# Fitting a nanobody to a phage head-tail adapter protein

The surface our nanobody covers is a stretch of strands and neighboring loops on a phage head-tail adapter protein from Bacillales. It presents hydrophobic side chains, mostly valine, leucine and isoleucine, among polar and charged groups.

Here is the target: MNEEFPHHVEFQIVGKVPDGGGGYKEDWVTVLDFNGFLDTPNSQELFQAQQLNYTLDRNLFYPYRTDVKEQMRCLFRYDSTVETYELVSKPQDQGGQRETMKLMLKLVPNG

And here is the starting nanobody: DVQLQASGGGSVQAGGSLRLSCVASQNVEDFVMLGWYRQVPGSQRERVALIVEELKLYAGSVEGRFTISRDNAKNSIYLQMNNLKPEDSAVYYCRAEGLRAYWGQGTQVTVSS

Folding the sequences together gives this model.
């Protein structure tokens, strides 16, 4: 894989999953997994987020693709820890070059 | 146990079309995720298309050319493949996931230039 993208992430959507007793429950279903670069926003980005009144905890960069949708959530797993992120906005094609995507993420408290 | 039977593969010239079918032994409504994958010998199996609820997702290399669909009355999922290219040649597998994942046996698609 590309050394620029060392972090493995999963993307999930809500689906109706069998509950084992003949009914269904809503649950998160993993629909994508791939490698990206999970990075901390810089001070300018954090200031802009405050000015526009949204929370920004992480940026995810990944190779160009169009199948990440704004209703998904993003999971990052390392060791025994799982970080769950909501998408702040739809993924952006950086500079319109169809090379690298940028996705702004908000951390969801586990619990 | 769930069984999936894939069919509809064959040989076609570039620019042609094929329709793959996959018949499940249970209602396809019982699965949260339905999809098609493909594999060239020596490579990893790659996702081509999938359905979760009403959302359809496609690999970038096939978007605009392939369409995944399902027919609940026939317990089937389909992959309509248009404007086929030689690089689309592979064994295509259907997949259904509920509490666990099930795979079809595969159907060969060969596209000649």
């Amino acid at each position: 894989m590309n050394e620029e993208f060392p972090h493995h992430v999963e993307f999930q959507i809500v689906g109706k999953v069998p509950d084992g007793g003949g009914g269904y429950k809503e649950d998160w279903v993993t629909v994508l997994d791939f490698n990206g670069f999970l990075d901390t926003p810089n001070s300018q980005e954090l200031f802009q987020a405050q000015q526009l009144n949204y929370t920004l905890d992480r940026n995810l960069f990944y190779p160009y693709r169009t199948d990440v949708k704004e209703q998904m959530r993003c999971l990052f797993r390392y060791d025994s820890t799982v970080e769950t992120y909501e998408l702040v906005s739809k993924p952006q094609d950086q500079g319109g070059q169809r090379e690298t995507m940028k996705l702004m993420l908000k951390l969801v408290p586990n619990g | 146990d769930v069984q999936l039977q894939a069919s509809g593969g064959g040989s076609v010239q570039a620019g042609g079309s094929l329709r793959l079918s996959c018949v499940a032994s249970q209602n396809v409504e019982d699965f949260v995720m339905l999809g098609w994958y493909r594999q060239v010998p020596g490579s990893q199996r790659e996702r081509v298309a999938l359905i979760v609820e009403e959302l359809k997702l496609y690999a970038g290399s096939v978007e605009g050319r392939f369409t995944i669909s399902r027919d609940n009355a026939k317990n089937s999922i389909y992959l309509q493949m248009n404007n086929l290219k030689p690089e689309d040649s592979a064994v295509y597998y259907c997949r259904a996931e509920g509490l666990r994942a099930y795979w079809g046996q595969g159907t060969q698609v060969t596209v000649s230039s």

All structures and outcomes here are computed, and no experiment stands behind them. Numbering is sequential along each chain, not by an antibody scheme.

At the start, the binder's CDR1 sets Val32 against target Gly15, Lys16, Val17 and Val29, while its Asp30 hydrogen-bonds to target Tyr24. In CDR2, Leu50, Val52, Leu55 and Leu57 cover the patch around target Ile13, Val31, Leu32 and Met72, and Glu53 bonds to the backbone of target Lys16. CDR3 rests Leu99 on target Pro18. From the framework, Arg47 forms a salt bridge with target Asp67, and Glu63 bonds to target Thr66.

Every replacement is made in the binder, and each design is compared with its parent, the best design so far.

## Asp30→Lys, Val52→Ile and Leu55→Val

With these replacements, predicted affinity falls sharply. In the parent, Asp30 bonds to target Tyr24, while Val52 and Leu55 share target Ile13. Reversing a charge and resizing both hydrophobic residues leaves no reliable model of the complex, and we cannot divide the blame. We keep the starting design.

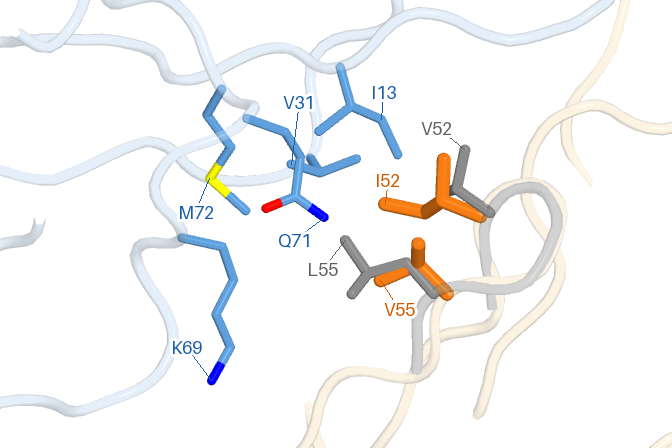
Val52→Ile and Leu55→Val are laid onto the parent's pose near target Ile13 and Val31, with old side chains gray, new ones orange and target residues blue. The close-ups each come from a single predicted structure, whose polar contacts are dashed; some don't hold up in repeat predictions, and the text doesn't count them.

## Leu55→Met

Due to Leu55→Met, the modelled interaction is undermined. Methionine keeps leucine's contact with target Ile13 and also reaches target Gln71, so lost contacts do not explain the result. Its more flexible chain may cost more to hold in place.

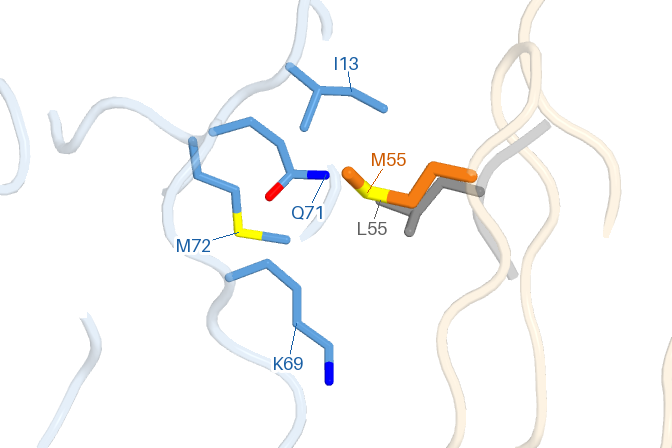
Leu55→Met appears beside target Ile13, Gln71 and Met72.

## Glu53→Pro, Leu55→Arg and Tyr58→Glu

This CDR2 combination is strongly unfavorable for predicted binding, and no convincing pose emerges. Proline lacks the polar groups of Glu53, which bonds to target Lys16, and arginine brings a charge to hydrophobic target Ile13. Either could matter, as could losing Tyr58, although it only grazes target Asp67.

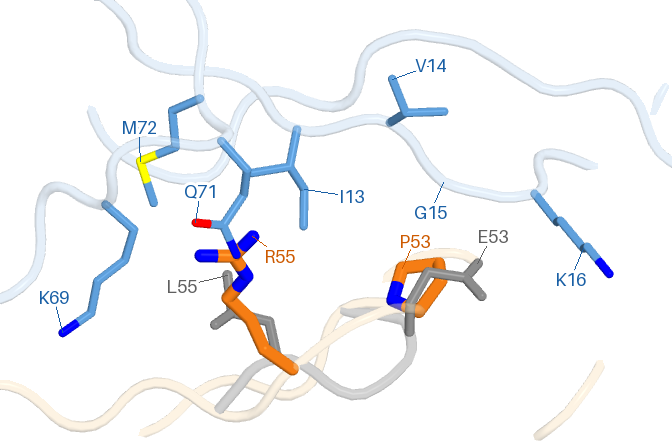
Leu55→Arg and Glu53→Pro are overlaid on the parent's pose near target Ile13, Gly15 and Lys16.

## Glu29→Met, Leu50→Trp and Leu57→Phe

For these three, the computed call is: better. Trp50 keeps leucine's packing against target Val31 and adds a hydrogen bond to its backbone. Phe57 lies on target Val31, Leu32 and Met72, dropping leucine's contacts with charged target Asp67 and Lys69. Position 29 goes from brushing target Tyr24 to having no steady partner.

Elsewhere, binder Val52 gains target Val29, and binder Val32 loses target Gly15. Framework Arg47 gives up its salt bridge but also escapes the like charge of target Arg65. The aromatic rings plausibly suit this hydrophobic patch, though the design isolates neither. All three replacements pass into the new parent.

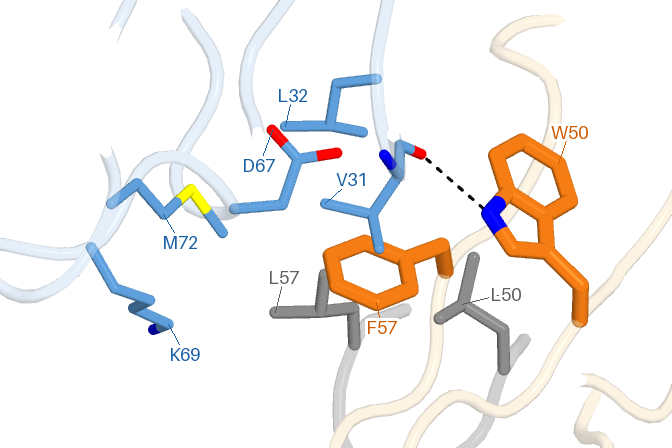
Leu57→Phe and Leu50→Trp are shown with target Val31, Leu32 and Met72.

## Trp50→Leu, Glu54→Asp and Phe57→Leu

This change hurts predicted binding. Leu50 loses the backbone bond to target Val31, and Leu57 trades target Leu32 for Lys69. Position 54 has no lasting contact either way. Binder Val52 also leaves target Val29 and Val31, and gains elsewhere, such as framework Glu63 bonding to target Thr66, do not compensate. Since Met29 remains, this points toward the aromatic pair as the source of the earlier gain.

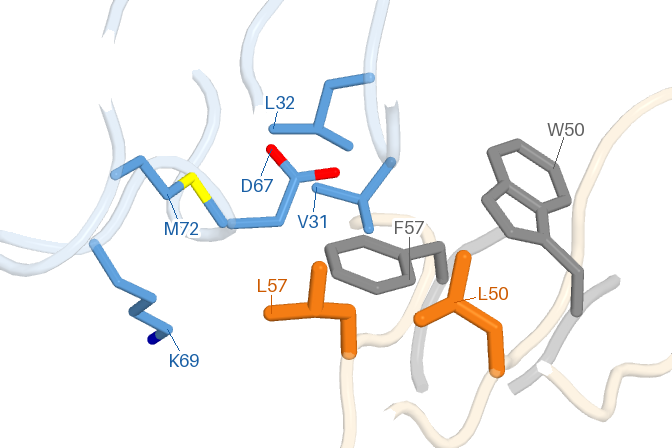
Phe57→Leu and Trp50→Leu appear with target Val31, Leu32, Lys69 and Met72.

## Asp30→Tyr, Glu53→Val and Leu55→Arg

Together these seem to diminish predicted affinity greatly. The parent uses these positions for bonds to target Tyr24 and Lys16 and for packing around target Ile13. With all three altered, the binder has no dependable placement, so we cannot tell which matters most.

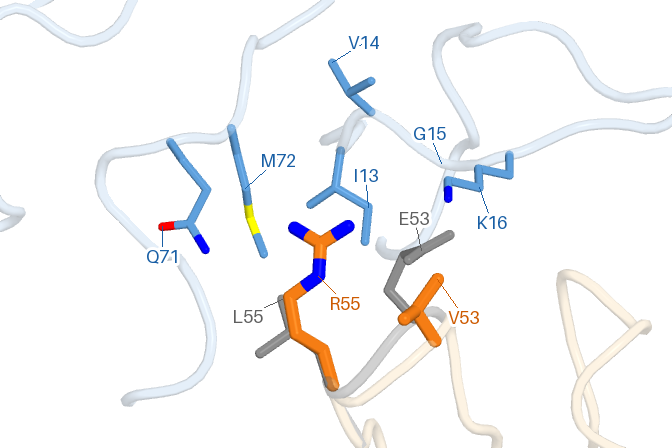
Glu53→Val and Leu55→Arg are laid onto the parent's pose beside target Ile13, Gly15 and Lys16.

## Phe57→Val

With Phe57→Val alone, expected affinity falls steeply, and the pose becomes uncertain. The parent's ring spans target Val31, Leu32 and Met72. Valine is hydrophobic too, but probably too short to cover that patch.

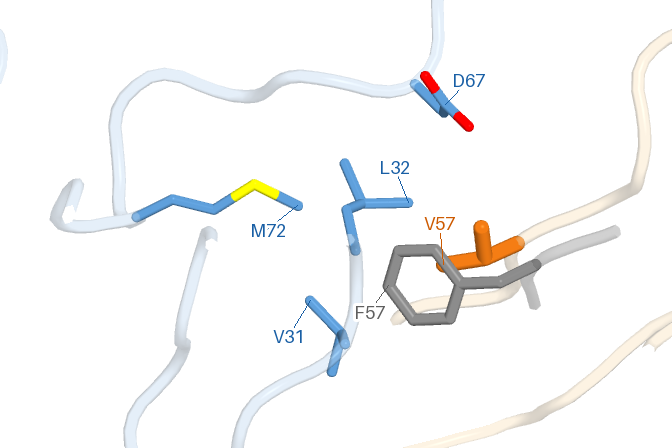
Phe57→Val is shown beside target Val31, Leu32 and Met72.

## Asp30→Asn, Val32→Tyr and Leu55→Ile

Due to these replacements, the predicted interaction is badly undermined. Tyr32 keeps valine's contacts with target Val17 and Val29 and adds target Pro18. But position 30 loses its backbone bond to target Tyr24, and Ile55 only skims target Ile13, where leucine packs. The bulky tyrosine might displace its neighbors, although any of the three could be responsible.

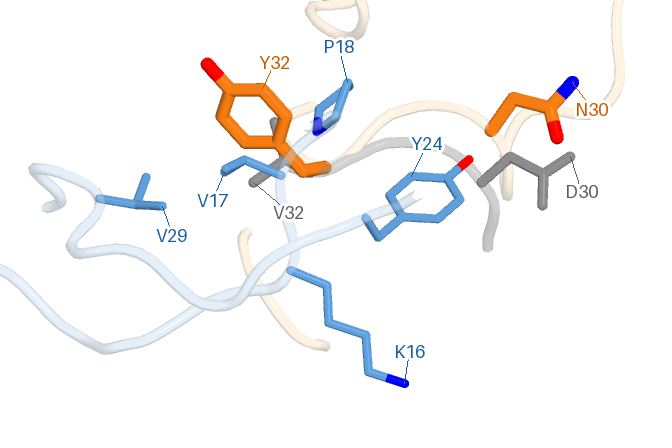
Val32→Tyr and Asp30→Asn appear among target Val17, Pro18, Tyr24 and Val29.

## Val52→Met, Glu53→Asn and Phe57→Asp

This set is highly unfavorable for modelled binding and yields no trustworthy pose. Aspartate would put a charge where the parent's ring covers target Val31, Leu32 and Met72, which is usually costly. We also have a longer chain facing target Ile13 and Val29 and a shorter one facing target Lys16, so the cause stays open.

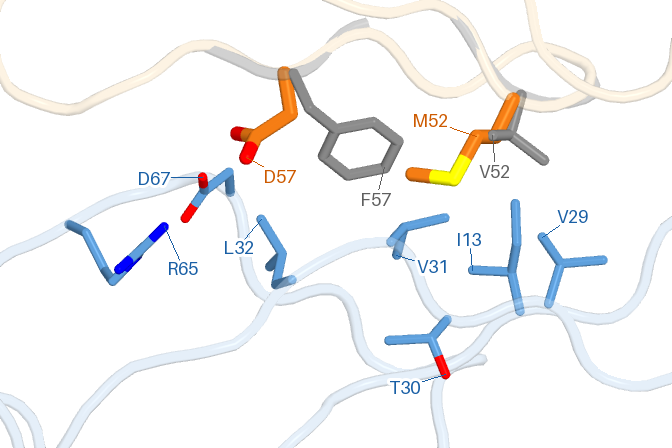
Val52→Met and Phe57→Asp are overlaid on the parent's pose near target Ile13, Val29, Val31 and Leu32.

## Met33→Thr, Trp50→Val and Glu53→Val

Here the predicted call is: far worse, with no settled pose. Binder Met33 only brushes target Val29 and Thr30, but Trp50 and Glu53 bond to the target backbone at Val31 and Lys16. Valine's side chain cannot hydrogen-bond, which may be part of the reason.

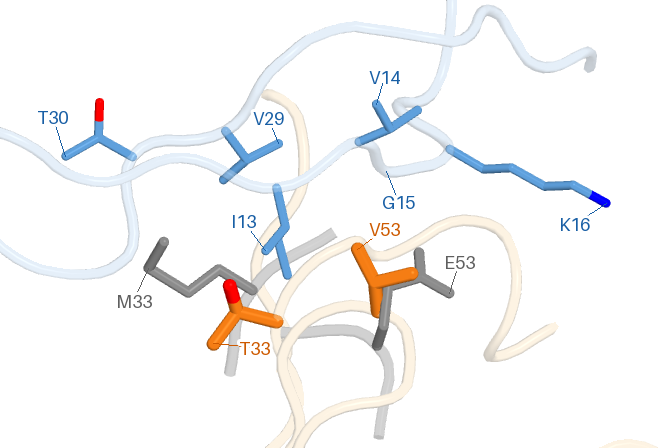
Glu53→Val and Met33→Thr are shown with target Gly15, Lys16, Val29 and Thr30.

## Val52→Ile, Gly98→Asp and Leu99→Phe

This change severely hurts predicted binding. In the parent, Val52 nestles among target Ile13, Val29 and Val31, while the two CDR3 residues sit by target Pro18. All three grow, so crowding is plausible, but we have no reliable complex in which to check.

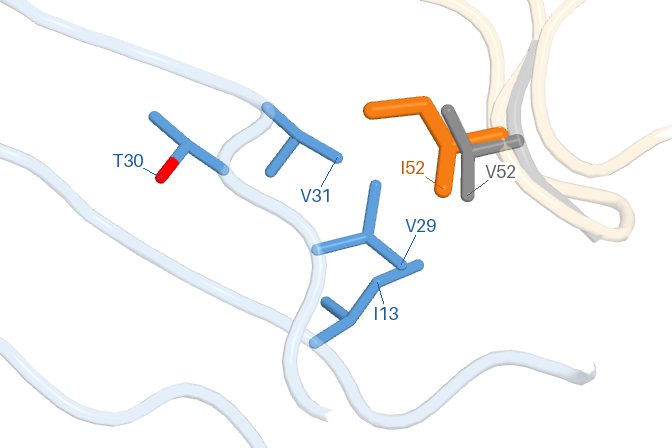
Val52→Ile is laid onto the parent's pose among target Ile13, Val29 and Val31.

## Val32→Ile

Val32→Ile seems to diminish computed affinity. Both residues lie against target Val17 and Val29, so the contacts offer no explanation. Perhaps the extra carbon fits awkwardly against these strands.

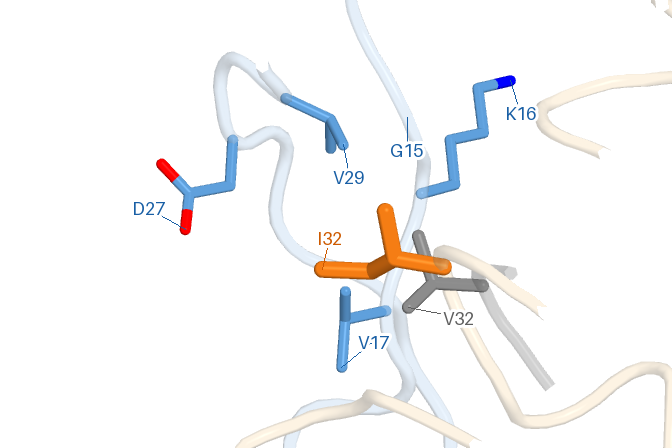
Val32→Ile appears beside target Lys16, Val17 and Val29.

## Leu99→Asn

With Leu99→Asn, predicted affinity falls a long way. Leucine rests on the nonpolar ring of target Pro18, whereas polar asparagine finds no steady partner. That hydrophobic CDR3 contact appears to count for a great deal.

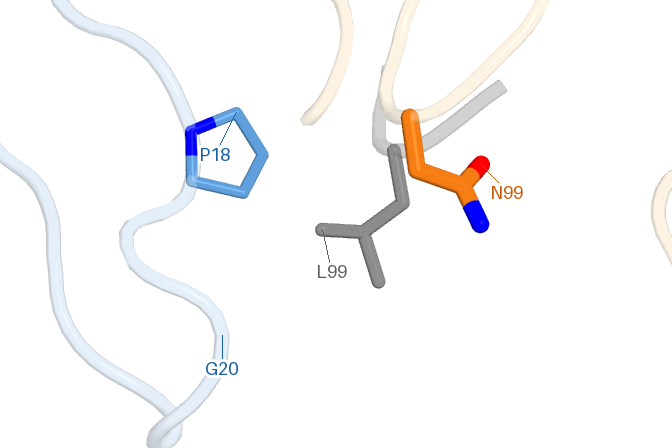
Leu99→Asn is shown with target Pro18 and Gly20.

## Met29→Glu, Phe57→Leu and Glu97→Asp

Due to these three, the computed interaction is greatly weakened. Leu57 holds target Val31 and Leu32 but loses target Met72. Glu29 gains only a glancing touch on target Lys16, and position 97 still has no steady contact. Losing the ring is a reasonable suspect, though it is not isolated here.

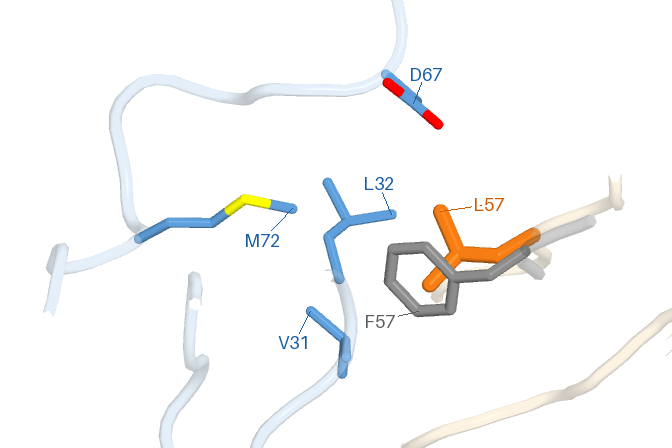
Phe57→Leu appears with target Val31, Leu32 and Met72.

## Gly98→Asp

Gly98→Asp is very unfavorable for predicted binding. Glycine hardly meets target Pro18, while aspartate packs against it, so more contact is not always better. A charge may be unwelcome on that ring, or CDR3 may need glycine's backbone freedom.

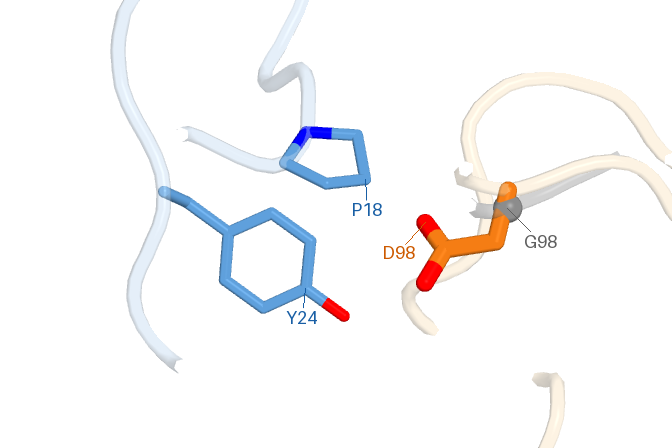
Gly98→Asp is shown beside target Pro18 and Tyr24.

## Val32→Thr

For Val32→Thr, the modelled call is: better. Threonine keeps the contact with target Val29, shifts its packing from target Val17 to Lys16, and hydrogen-bonds to that lysine's backbone. Binder Leu99 also gains target Gly22. Threonine is about valine's size, so it probably supplies a hydroxyl to the strand without the bulk of isoleucine or tyrosine. This design becomes the parent.

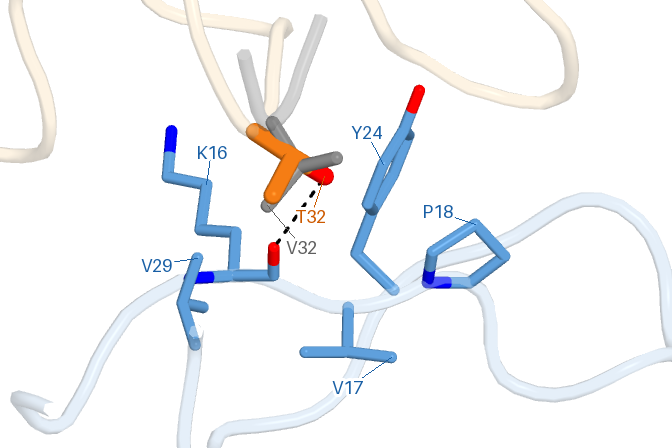
Val32→Thr appears with target Lys16, Val17 and Val29.

## Val52→Arg, Leu55→Met and Gly98→Asp

This change hurts predicted binding heavily, leaving no credible pose. Arginine would bring a long, charged chain to valine's place among target Ile13, Val29 and Val31. But its two companions each fare poorly alone on earlier parents, so we cannot single it out.

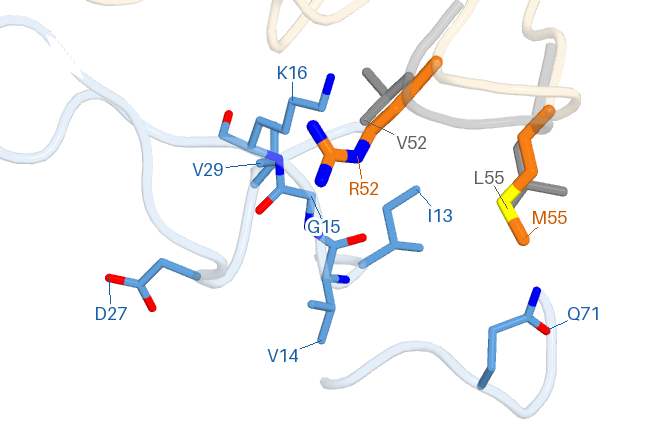
Val52→Arg and Leu55→Met are overlaid on the parent's pose near target Ile13, Val29 and Gln71.

## Gly98→Ile

Gly98→Ile seems to diminish expected affinity drastically. Glycine lightly touches target Pro18 and Tyr24, and with isoleucine the binder cannot be placed with confidence. Since charged and hydrophobic replacements both do badly, space or loop shape is a likelier constraint than charge alone.

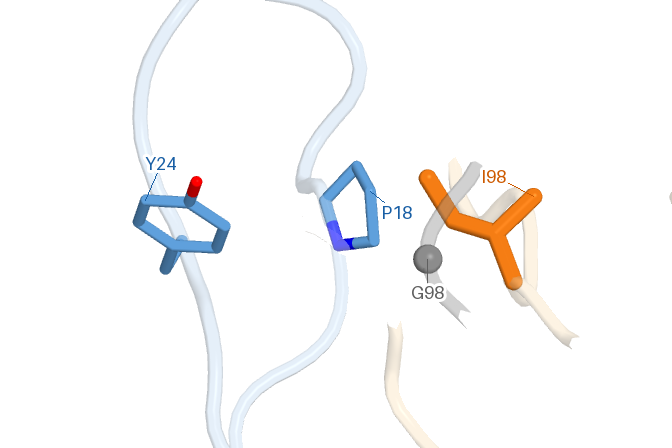
Gly98→Ile is shown beside target Pro18 and Tyr24.

## Glu29→Met, Val32→Thr, Leu50→Trp and Leu57→Phe together

Our best design carries these four replacements. It is predicted to bind far better than the start, with a confidently modelled interface.

Here is its sequence: DVQLQASGGGSVQAGGSLRLSCVASQNVMDFTMLGWYRQVPGSQRERVAWIVEELKFYAGSVEGRFTISRDNAKNSIYLQMNNLKPEDSAVYYCRAEGLRAYWGQGTQVTVSS

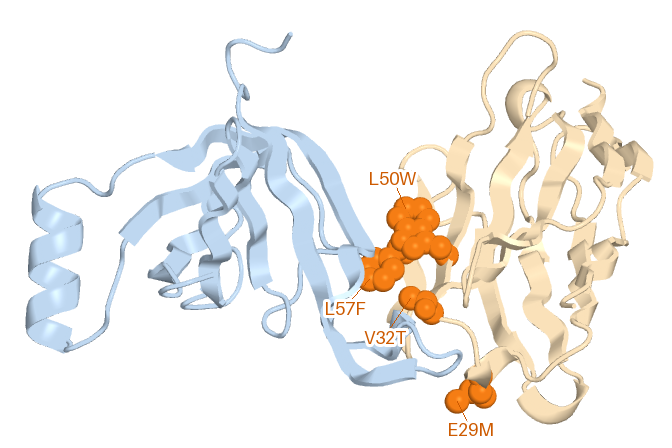
The whole final complex shows the target in pale blue and the binder in pale orange, with side chains that differ from the start as orange spheres.

So what does this target want? In CDR2, the predictions favor phenylalanine at 57 over target Val31, Leu32 and Met72, together with tryptophan at 50 bonding to the backbone of target Val31. They favor keeping binder Val52, Glu53 and Leu55 around target Ile13, though positions 52 and 53 are varied only in combinations.

In CDR1, they favor a small hydrogen-bonding residue, threonine, at 32. It joins binder Glu53 and the backbone of Met29 in bonding to target Lys16, while the backbones of binder Asp30 and Leu99 bond to target Tyr24. In CDR3, they favor glycine at 98 and hydrophobic leucine at 99, against target Pro18.

The predictions argue against shrinking position 57, enlarging 32, putting methionine at 55 or asparagine at 99, and giving 98 a side chain. Overall, they favor closely fitted hydrophobic packing, with hydrogen bonds where the target's backbone is within reach.